# Side-chain swaps in a minibinder against GFA

The target is glutathione-dependent formaldehyde-activating protein (GFA) from Hyphomicrobiales.

Target sequence: MTKTIEFKGRCLCGAVVFEGEAPDEPISTCHCKQCRQWGSGPFDAYSLPLKNLQFTAGEDAVKYYESSDFARRGFCSKCGSNLFWHADRYPQWKDRISIAVGALEQPTGLSAGNHIFCAAKADYYEIEDGRPQYAHED

Starting binder sequence: GEAERLLRRFRRGMAAGKSNETLFSMLMNLEEEAMDEKDPEIQREFREASQEFLRIAAARKAAEQ

In silico complex, binder last:
């Protein structure tokens, strides 16, 4: 029915390791200021059901910053790698998680999707990859 | 400014009973504009409106079950 991918990921230092199998939802790229400030660039995210994500090492090294009233950002406390975005206080999305795709092992089997929050794009780059662009959330 | 304008729209949307999806989209747009807001009263009003929406969303979710 729905195509899935098997993924594996880790933080830069290797203390946090995770894996799973989940639908191959297209990667979203968020240009909002929070994302650029958090990761020094747009945030490329793979969204999946939280239940499909399993840690195989170092879950206790993941710390969360509550970046808004509804969401938190997960990172490795040992190396600082940005790993997750989770709207844990918004009921409609609390059972989903977004993985920073730079943490995923290649090949991922994922495809590029939309650019979002393009109205907040920084002035030092251009979007020229032909992917759909939305001023805000699509 | 723009954050204040979006805040008023968000509050009107809640009062009008708009869907969770519409309201959450408005909240995310408002969050983006509010990041640099310097006026402490507008920041307070933003947080109050945000918390009110989250209560509405939770109540609606509970009622669906």
């Amino acid at each position: 029915m729905t195509k899935t991918i098997e993924f594996k990921g880790r933080c830069l230092c290797g203390a946090v390791v995770f894996e799973g199998e989940a639908p191959d939802e297209p990667i979203s790229t968020c240009h909002c200021k929070q994302c650029r400030q958090w990761g020094s660039g747009p945030f490329d995210a793979y969204s999946l059901p939280l239940k499909n994500l399993q840690f195989t090492a170092g879950e206790d090294a993941v710390k969360y910053y509550e970046s808004s009233d509804f969401a938190r950002r997960g990172f490795c406390s040992k190396c600082g790698s940005n790993l997750f975005w989770h709207a844990d206080r918004y009921p409609q999305w609390k059972d989903r998680i977004s993985i920073a795709v730079g943490a995923l092992e290649q090949p991922t089997g994922l495809s590029a999707g939309n650019h979002i929050f393009c109205a907040a794009k920084a002035d030092y780059y251009e979007i020229e990859d032909g992917r759909p662009q939305y001023a805000h959330e699509d | 400014g723009e954050a204040e304008r979006l805040l008023r729209r968000f509050r009107r949307g809640m009062a009008a009973g708009k869907s969770n999806e519409t309201l959450f989209s408005m909240l995310m747009n408002l969050e983006e504009e509010a990041m640099d807001e310097k006026d402490p009263e507008i920041q307070r009003e933003f947080r109050e409106a945000s918390q009110e929406f989250l209560r509405i969303a939770a109540a609606r979710k509970a009622a669906e079950q």

All structures and binding outcomes described here are computed, and none is measured.

## Contacts with target H136 and the aromatic patch

Does swapping binder N to H at position 29 give less or more avid predicted binding than the working design, which for now is the starting sequence?

Prediction: About equally avid, so N29 stays. From this spot on the binder's second helix, either side chain rests against target H136 and hydrogen-bonds to it, which may be why little changes. Binder A57 also gains a backbone hydrogen bond to target Q92, without evident benefit.

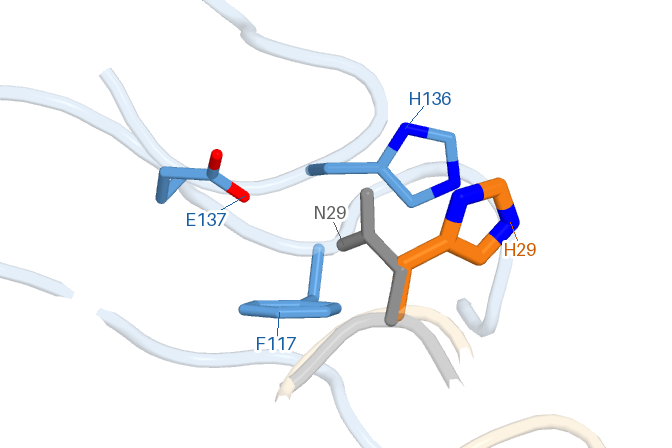
N to H at position 29, with the old side chain in gray, the new one in orange and target F117, H136 and E137 in blue. Throughout, dashed lines are the polar contacts of just the one model drawn; the text counts only contacts that most of the models share.

Is the variant with F to P at position 24 and L to R at position 54 worth pursuing for predicted binding?

Prediction: No, it is expected to bind far worse, and both swaps are dropped. Originally, binder F24 in helix 2 nestles against target F70, Y90 and W93, while binder L54 in helix 3 meets target D69, F70 and Y90. The variant cannot be placed reliably on the target. Proline may disrupt the helix and arginine may fit poorly among the rings, but their effects cannot be separated.

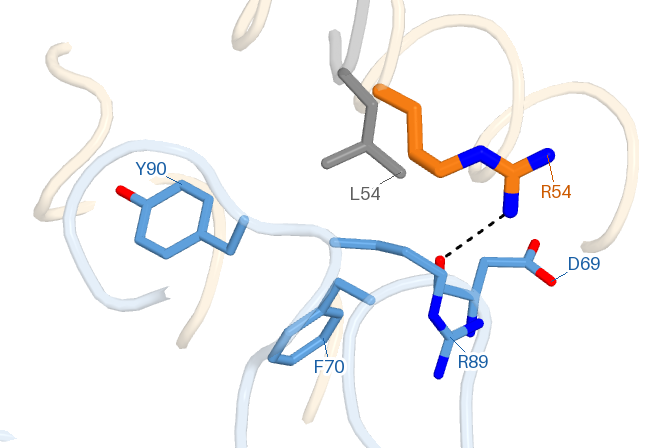
L to R at position 54, with target D69, F70, R89 and Y90.

True or false: with only F to N at position 24, modelled binding falls short of the working design's.

Prediction: True, by a wide margin, and F24 stays. Again no dependable bound structure emerges. A small, polar asparagine probably cannot replace the phenyl ring against target F70, Y90 and W93.

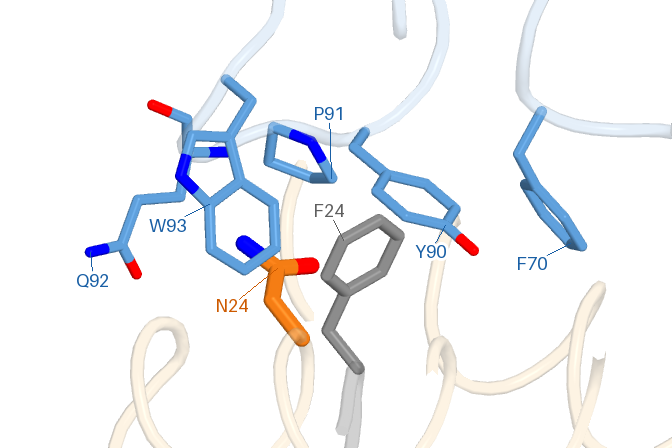
F to N at position 24, with target F70, Y90, P91, Q92 and W93.

## Binder helix 3 beside target P91 and D69

With A to L at position 58, is the binder expected to hold the target less or more avidly than the working design does?

Prediction: Less avidly, so A58 remains. This helix 3 alanine only grazes target P91, whereas leucine presses against it. The added contact does not explain the decline, though the larger side chain may hinder the helix from settling.

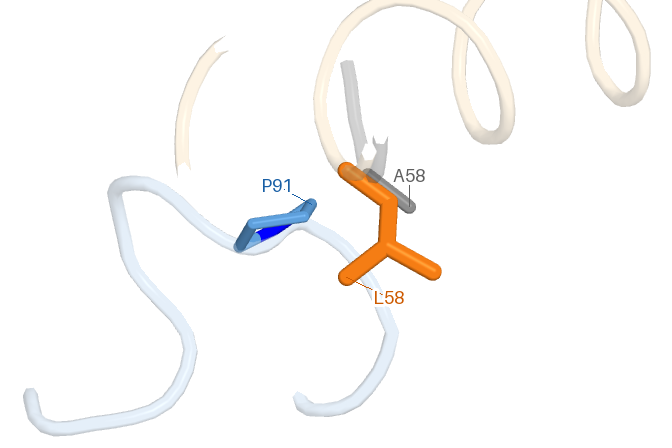
A to L at position 58, beside target P91.

Is R to H at position 47 worth pursuing for predicted binding?

Prediction: Yes, computed binding improves, and H47 joins the working design. The arginine in binder helix 3 makes scant contact with target D69 despite their opposite charges. Histidine forms a hydrogen bond to that aspartate, suggesting that a well-placed donor matters more here than a positive charge on a long, flexible side chain.

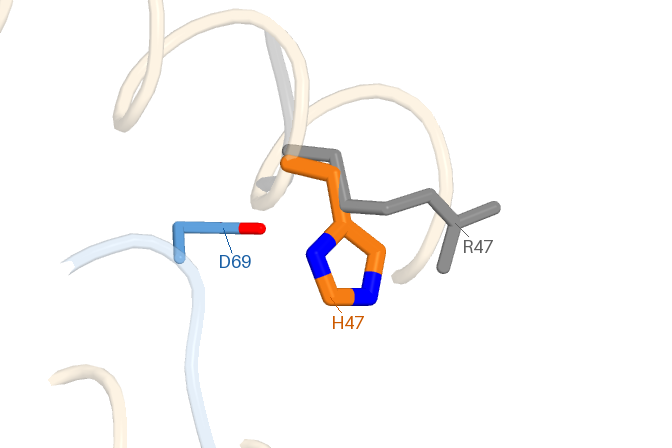
R to H at position 47, beside target D69.

## Binder helix 2 beside target K33

True or false: after D to Y at position 36, predicted binding no longer matches that of the working design.

Prediction: False; it is about the same, and D36 is retained. The helix 2 aspartate lies against target K33 and forms a salt bridge with it. Tyrosine keeps the packing but trades the salt bridge for a hydrogen bond to target Q37, while binder M35 loses its packing against target K33. The gain and losses plausibly cancel.

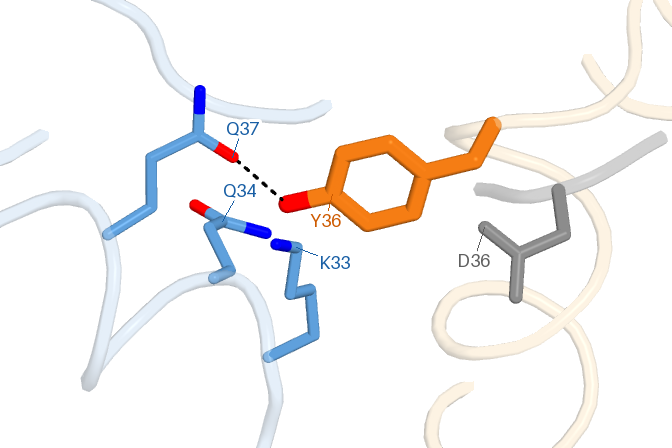
D to Y at position 36, with target K33, Q34 and Q37.

Does E to D at position 32 make the modelled binding less or more avid than the working design's?

Prediction: More avid, and D32 is carried forward with H47. The helix 2 glutamate touches target C32, K33 and A120 and hydrogen-bonds to the K33 backbone. Aspartate gives up the A120 contact, keeps the others and adds a hydrogen bond from its own backbone to K33. Binder M28 also gains packing against target F70. A side chain shorter by one carbon may let the helix sit more snugly.

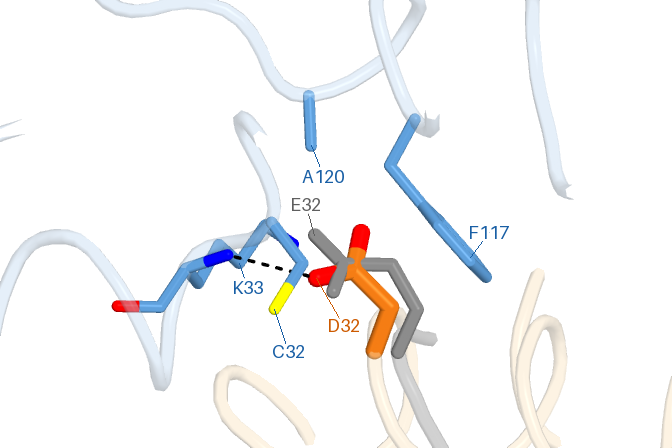
E to D at position 32, with target C32, K33, F117 and A120.

## Around target Y90

Is F to W at position 24 a swap to pursue for predicted binding?

Prediction: No, it is expected to bind worse, and F24 stays. Tryptophan keeps the contacts with target F70, Y90 and W93 and adds a hydrogen bond to target E137. However, binder M28 loses its packing against E137, and binder E31 loses a hydrogen bond to target S68. The bigger ring seems to disturb its neighbours, although it costs less than asparagine does here.

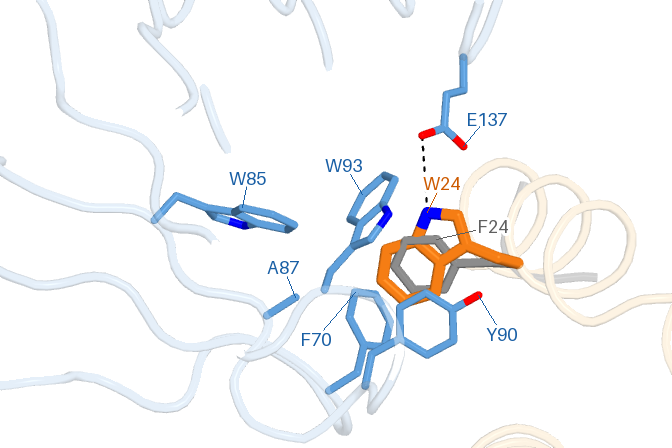
F to W at position 24, with target residues including F70, Y90, W93 and E137.

True or false: with A to L at position 57, the binder is predicted to bind less well than the working design.

Prediction: True, far less well, so A57 is kept. Both residues reach from helix 3 to target Y90 and P91, but leucine forfeits a backbone hydrogen bond to target Q92. Packing is also lost between binder L54 and target Y90, and between binder K61 and target P91. Extra bulk probably wedges the helix away from this loop.

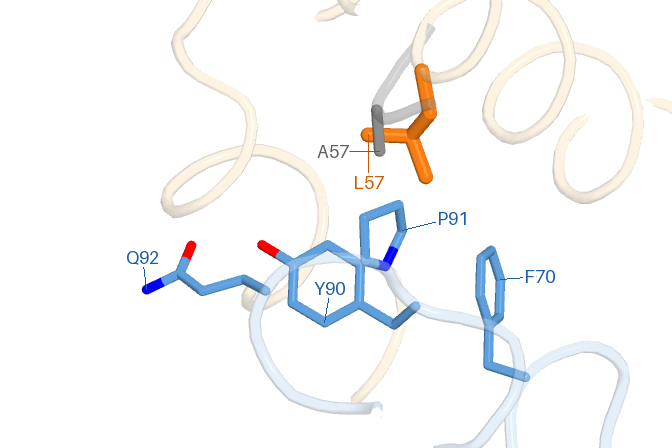
A to L at position 57, with target F70, Y90, P91 and Q92.

## From target K33 to H136 and Q92

Should we expect less or more avid binding than the working design's after M to S at position 35?

Prediction: Less avid, and M35 remains. The helix 2 methionine lies along target K33 and Q34, whereas serine scarcely reaches K33. Binder D32 also stops packing against that lysine, and binder E31 loses its hydrogen bond to target S68. A long nonpolar side chain likely suits the carbon-rich stems of the target's lysine and glutamine.

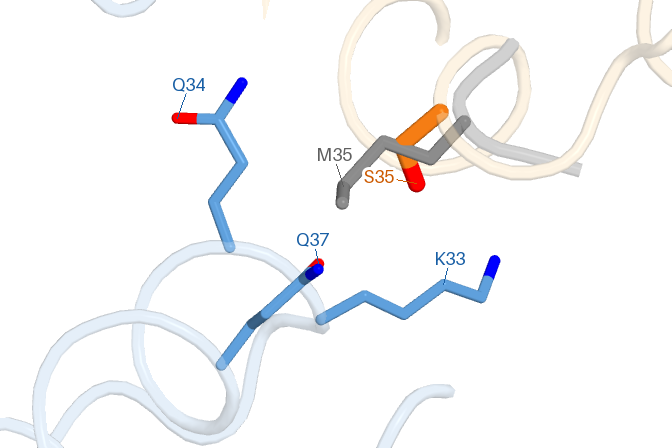
M to S at position 35, with target K33, Q34 and Q37.

Is the variant with N to I at position 29 worth pursuing?

Prediction: Not for binding, which is computed to be about unchanged, so N29 stays. In the current working design the asparagine simply leans on target H136, and isoleucine extends that contact to target F117. Meanwhile binder E31 exchanges its hydrogen bond to target S68 for packing, and binder D36 loses packing against target K33, perhaps offsetting the gain.

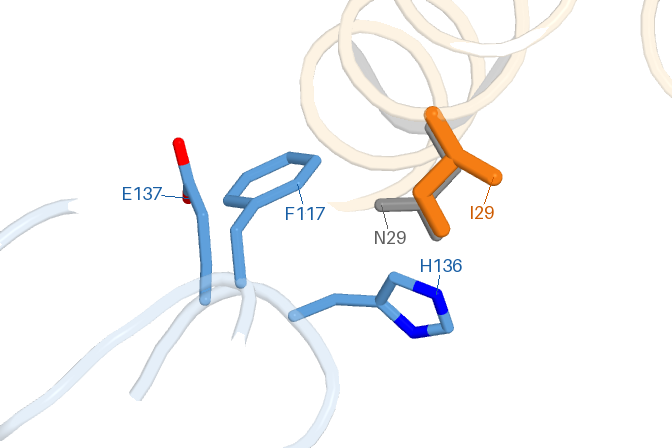
N to I at position 29, with target F117, H136 and E137.

True or false: combining N to H at position 29 with K to Y at position 61 leaves predicted binding below the working design's.

Prediction: False; it improves, and both swaps enter the working design. Binder H29 adds a hydrogen bond to target H136. In helix 3, binder K61 rests only on target P91, whereas the broad tyrosine ring covers Q92 too. Binder Q51 gains a hydrogen bond to target D69, and binder A57 loses packing against target P91. The earlier neutral result for H29 hints that Y61 contributes, but the background has changed and Y61 is not tested alone, so the credit belongs to the pair.

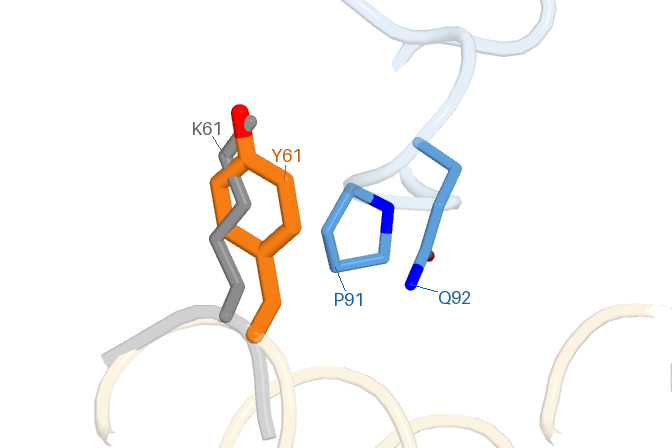
K to Y at position 61, with target P91 and Q92.

## Around target E137 and D69

Is the variant with M to R at position 28 modelled as binding less or more avidly than the working design?

Prediction: About equally avidly, and M28 is retained. Both side chains extend from helix 2 to target F70, W93, F117 and E137, and arginine adds a salt bridge with E137. Its long stem apparently stands in for methionine, while the cost of partly burying a charge may cancel the bridge's benefit.

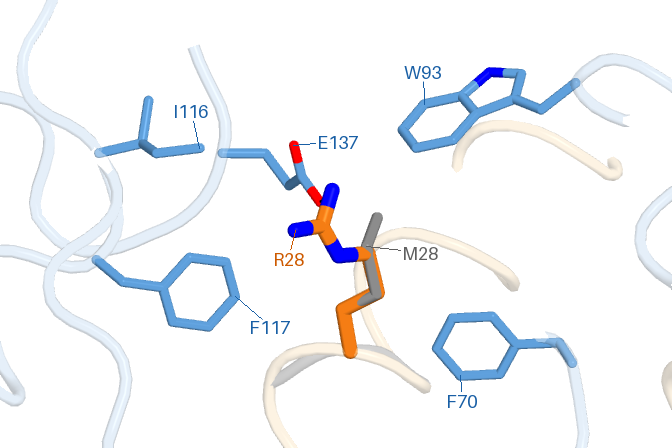
M to R at position 28, with target F70, W93, I116, F117 and E137.

Does S to N at position 50 deserve pursuing for predicted binding?

Prediction: No, modelled binding weakens, so S50 stays. Either residue in binder helix 3 touches target D69 and hydrogen-bonds to it, so the local contacts do not explain the result. Binder M28 does lose its packing against target F70, which could mean that the larger asparagine shifts the fit.

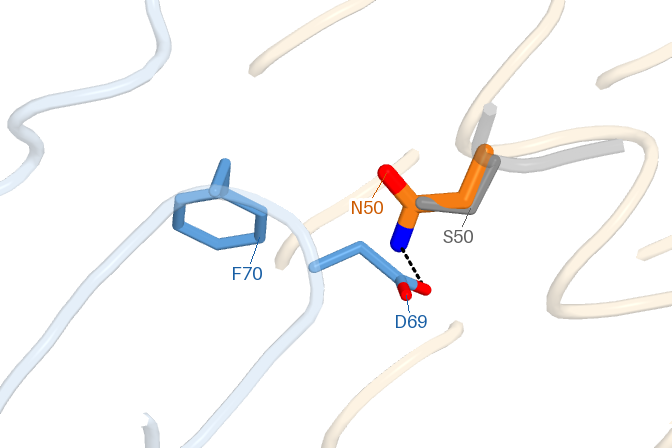
S to N at position 50, with target D69 and F70.

True or false: with H to E at position 29, the binder is no longer expected to bind as well as the working design.

Prediction: True, and the drop is large, so H29 is kept. Glutamate still touches and hydrogen-bonds to target H136. Elsewhere, binder N20 loses its backbone hydrogen bond to target Y90, binder M28 comes away from target W93 and E137, and binder E21 ends up near the similarly charged E137. Since asparagine, histidine and isoleucine are all tolerated at this position, negative charge is a plausible cause of the rearrangement.

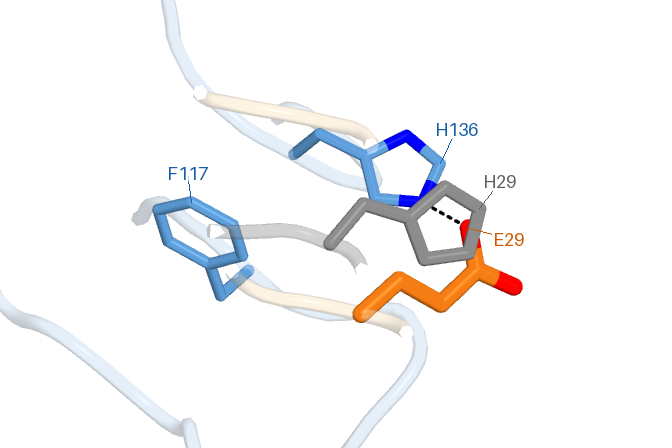
H to E at position 29, with target F117 and H136.

Does Q to E at position 51 lead to less or more avid predicted binding than the working design shows?

Prediction: About equally avid, and Q51 remains. The helix 3 glutamine hydrogen-bonds to target D69, while glutamate loses that bond and puts a negative charge near the aspartate. These contacts would suggest a penalty and do not explain its absence.

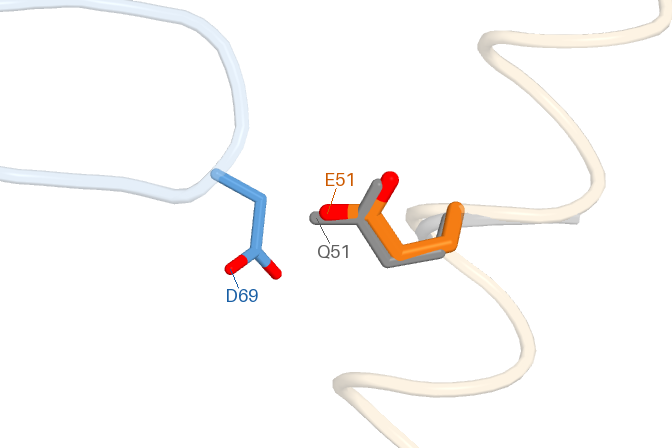
Q to E at position 51, beside target D69.

## The interface as a whole

The best design carries R to H at position 47, E to D at position 32, N to H at position 29 and K to Y at position 61. It is predicted to bind far better than the starting binder, and its interface is modelled with confidence.

Final binder sequence: GEAERLLRRFRRGMAAGKSNETLFSMLMHLEDEAMDEKDPEIQREFHEASQEFLRIAAARYAAEQ

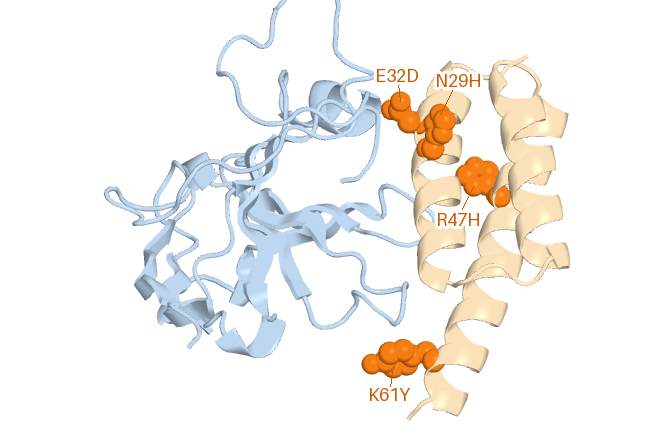
The final complex, with the target in pale blue, the binder in pale orange and the side chains that differ from the start as orange spheres.

The predictions favor a largely nonpolar face against target F70, Y90 and W93, supplied by binder F24, L27, M28, F53 and L54. Position 24 does best with phenylalanine, while position 28 accepts methionine or the similarly long arginine. Around target K33, the favored binder residues are a short aspartate at 32 and a long methionine at 35, with aspartate or tyrosine at 36.

Target D69 is best served by binder H47 and a small S50, both hydrogen-bond partners, while position 51 is more forgiving. Along target Y90 to Q92, the predictions favor alanine at binder positions 57 and 58, and tyrosine at 61 when paired with H29 facing target H136.

The predictions argue against extra bulk at binder positions 50, 58 and especially 57, glutamate at 29, serine at 35, and a small polar or oversized side chain at 24.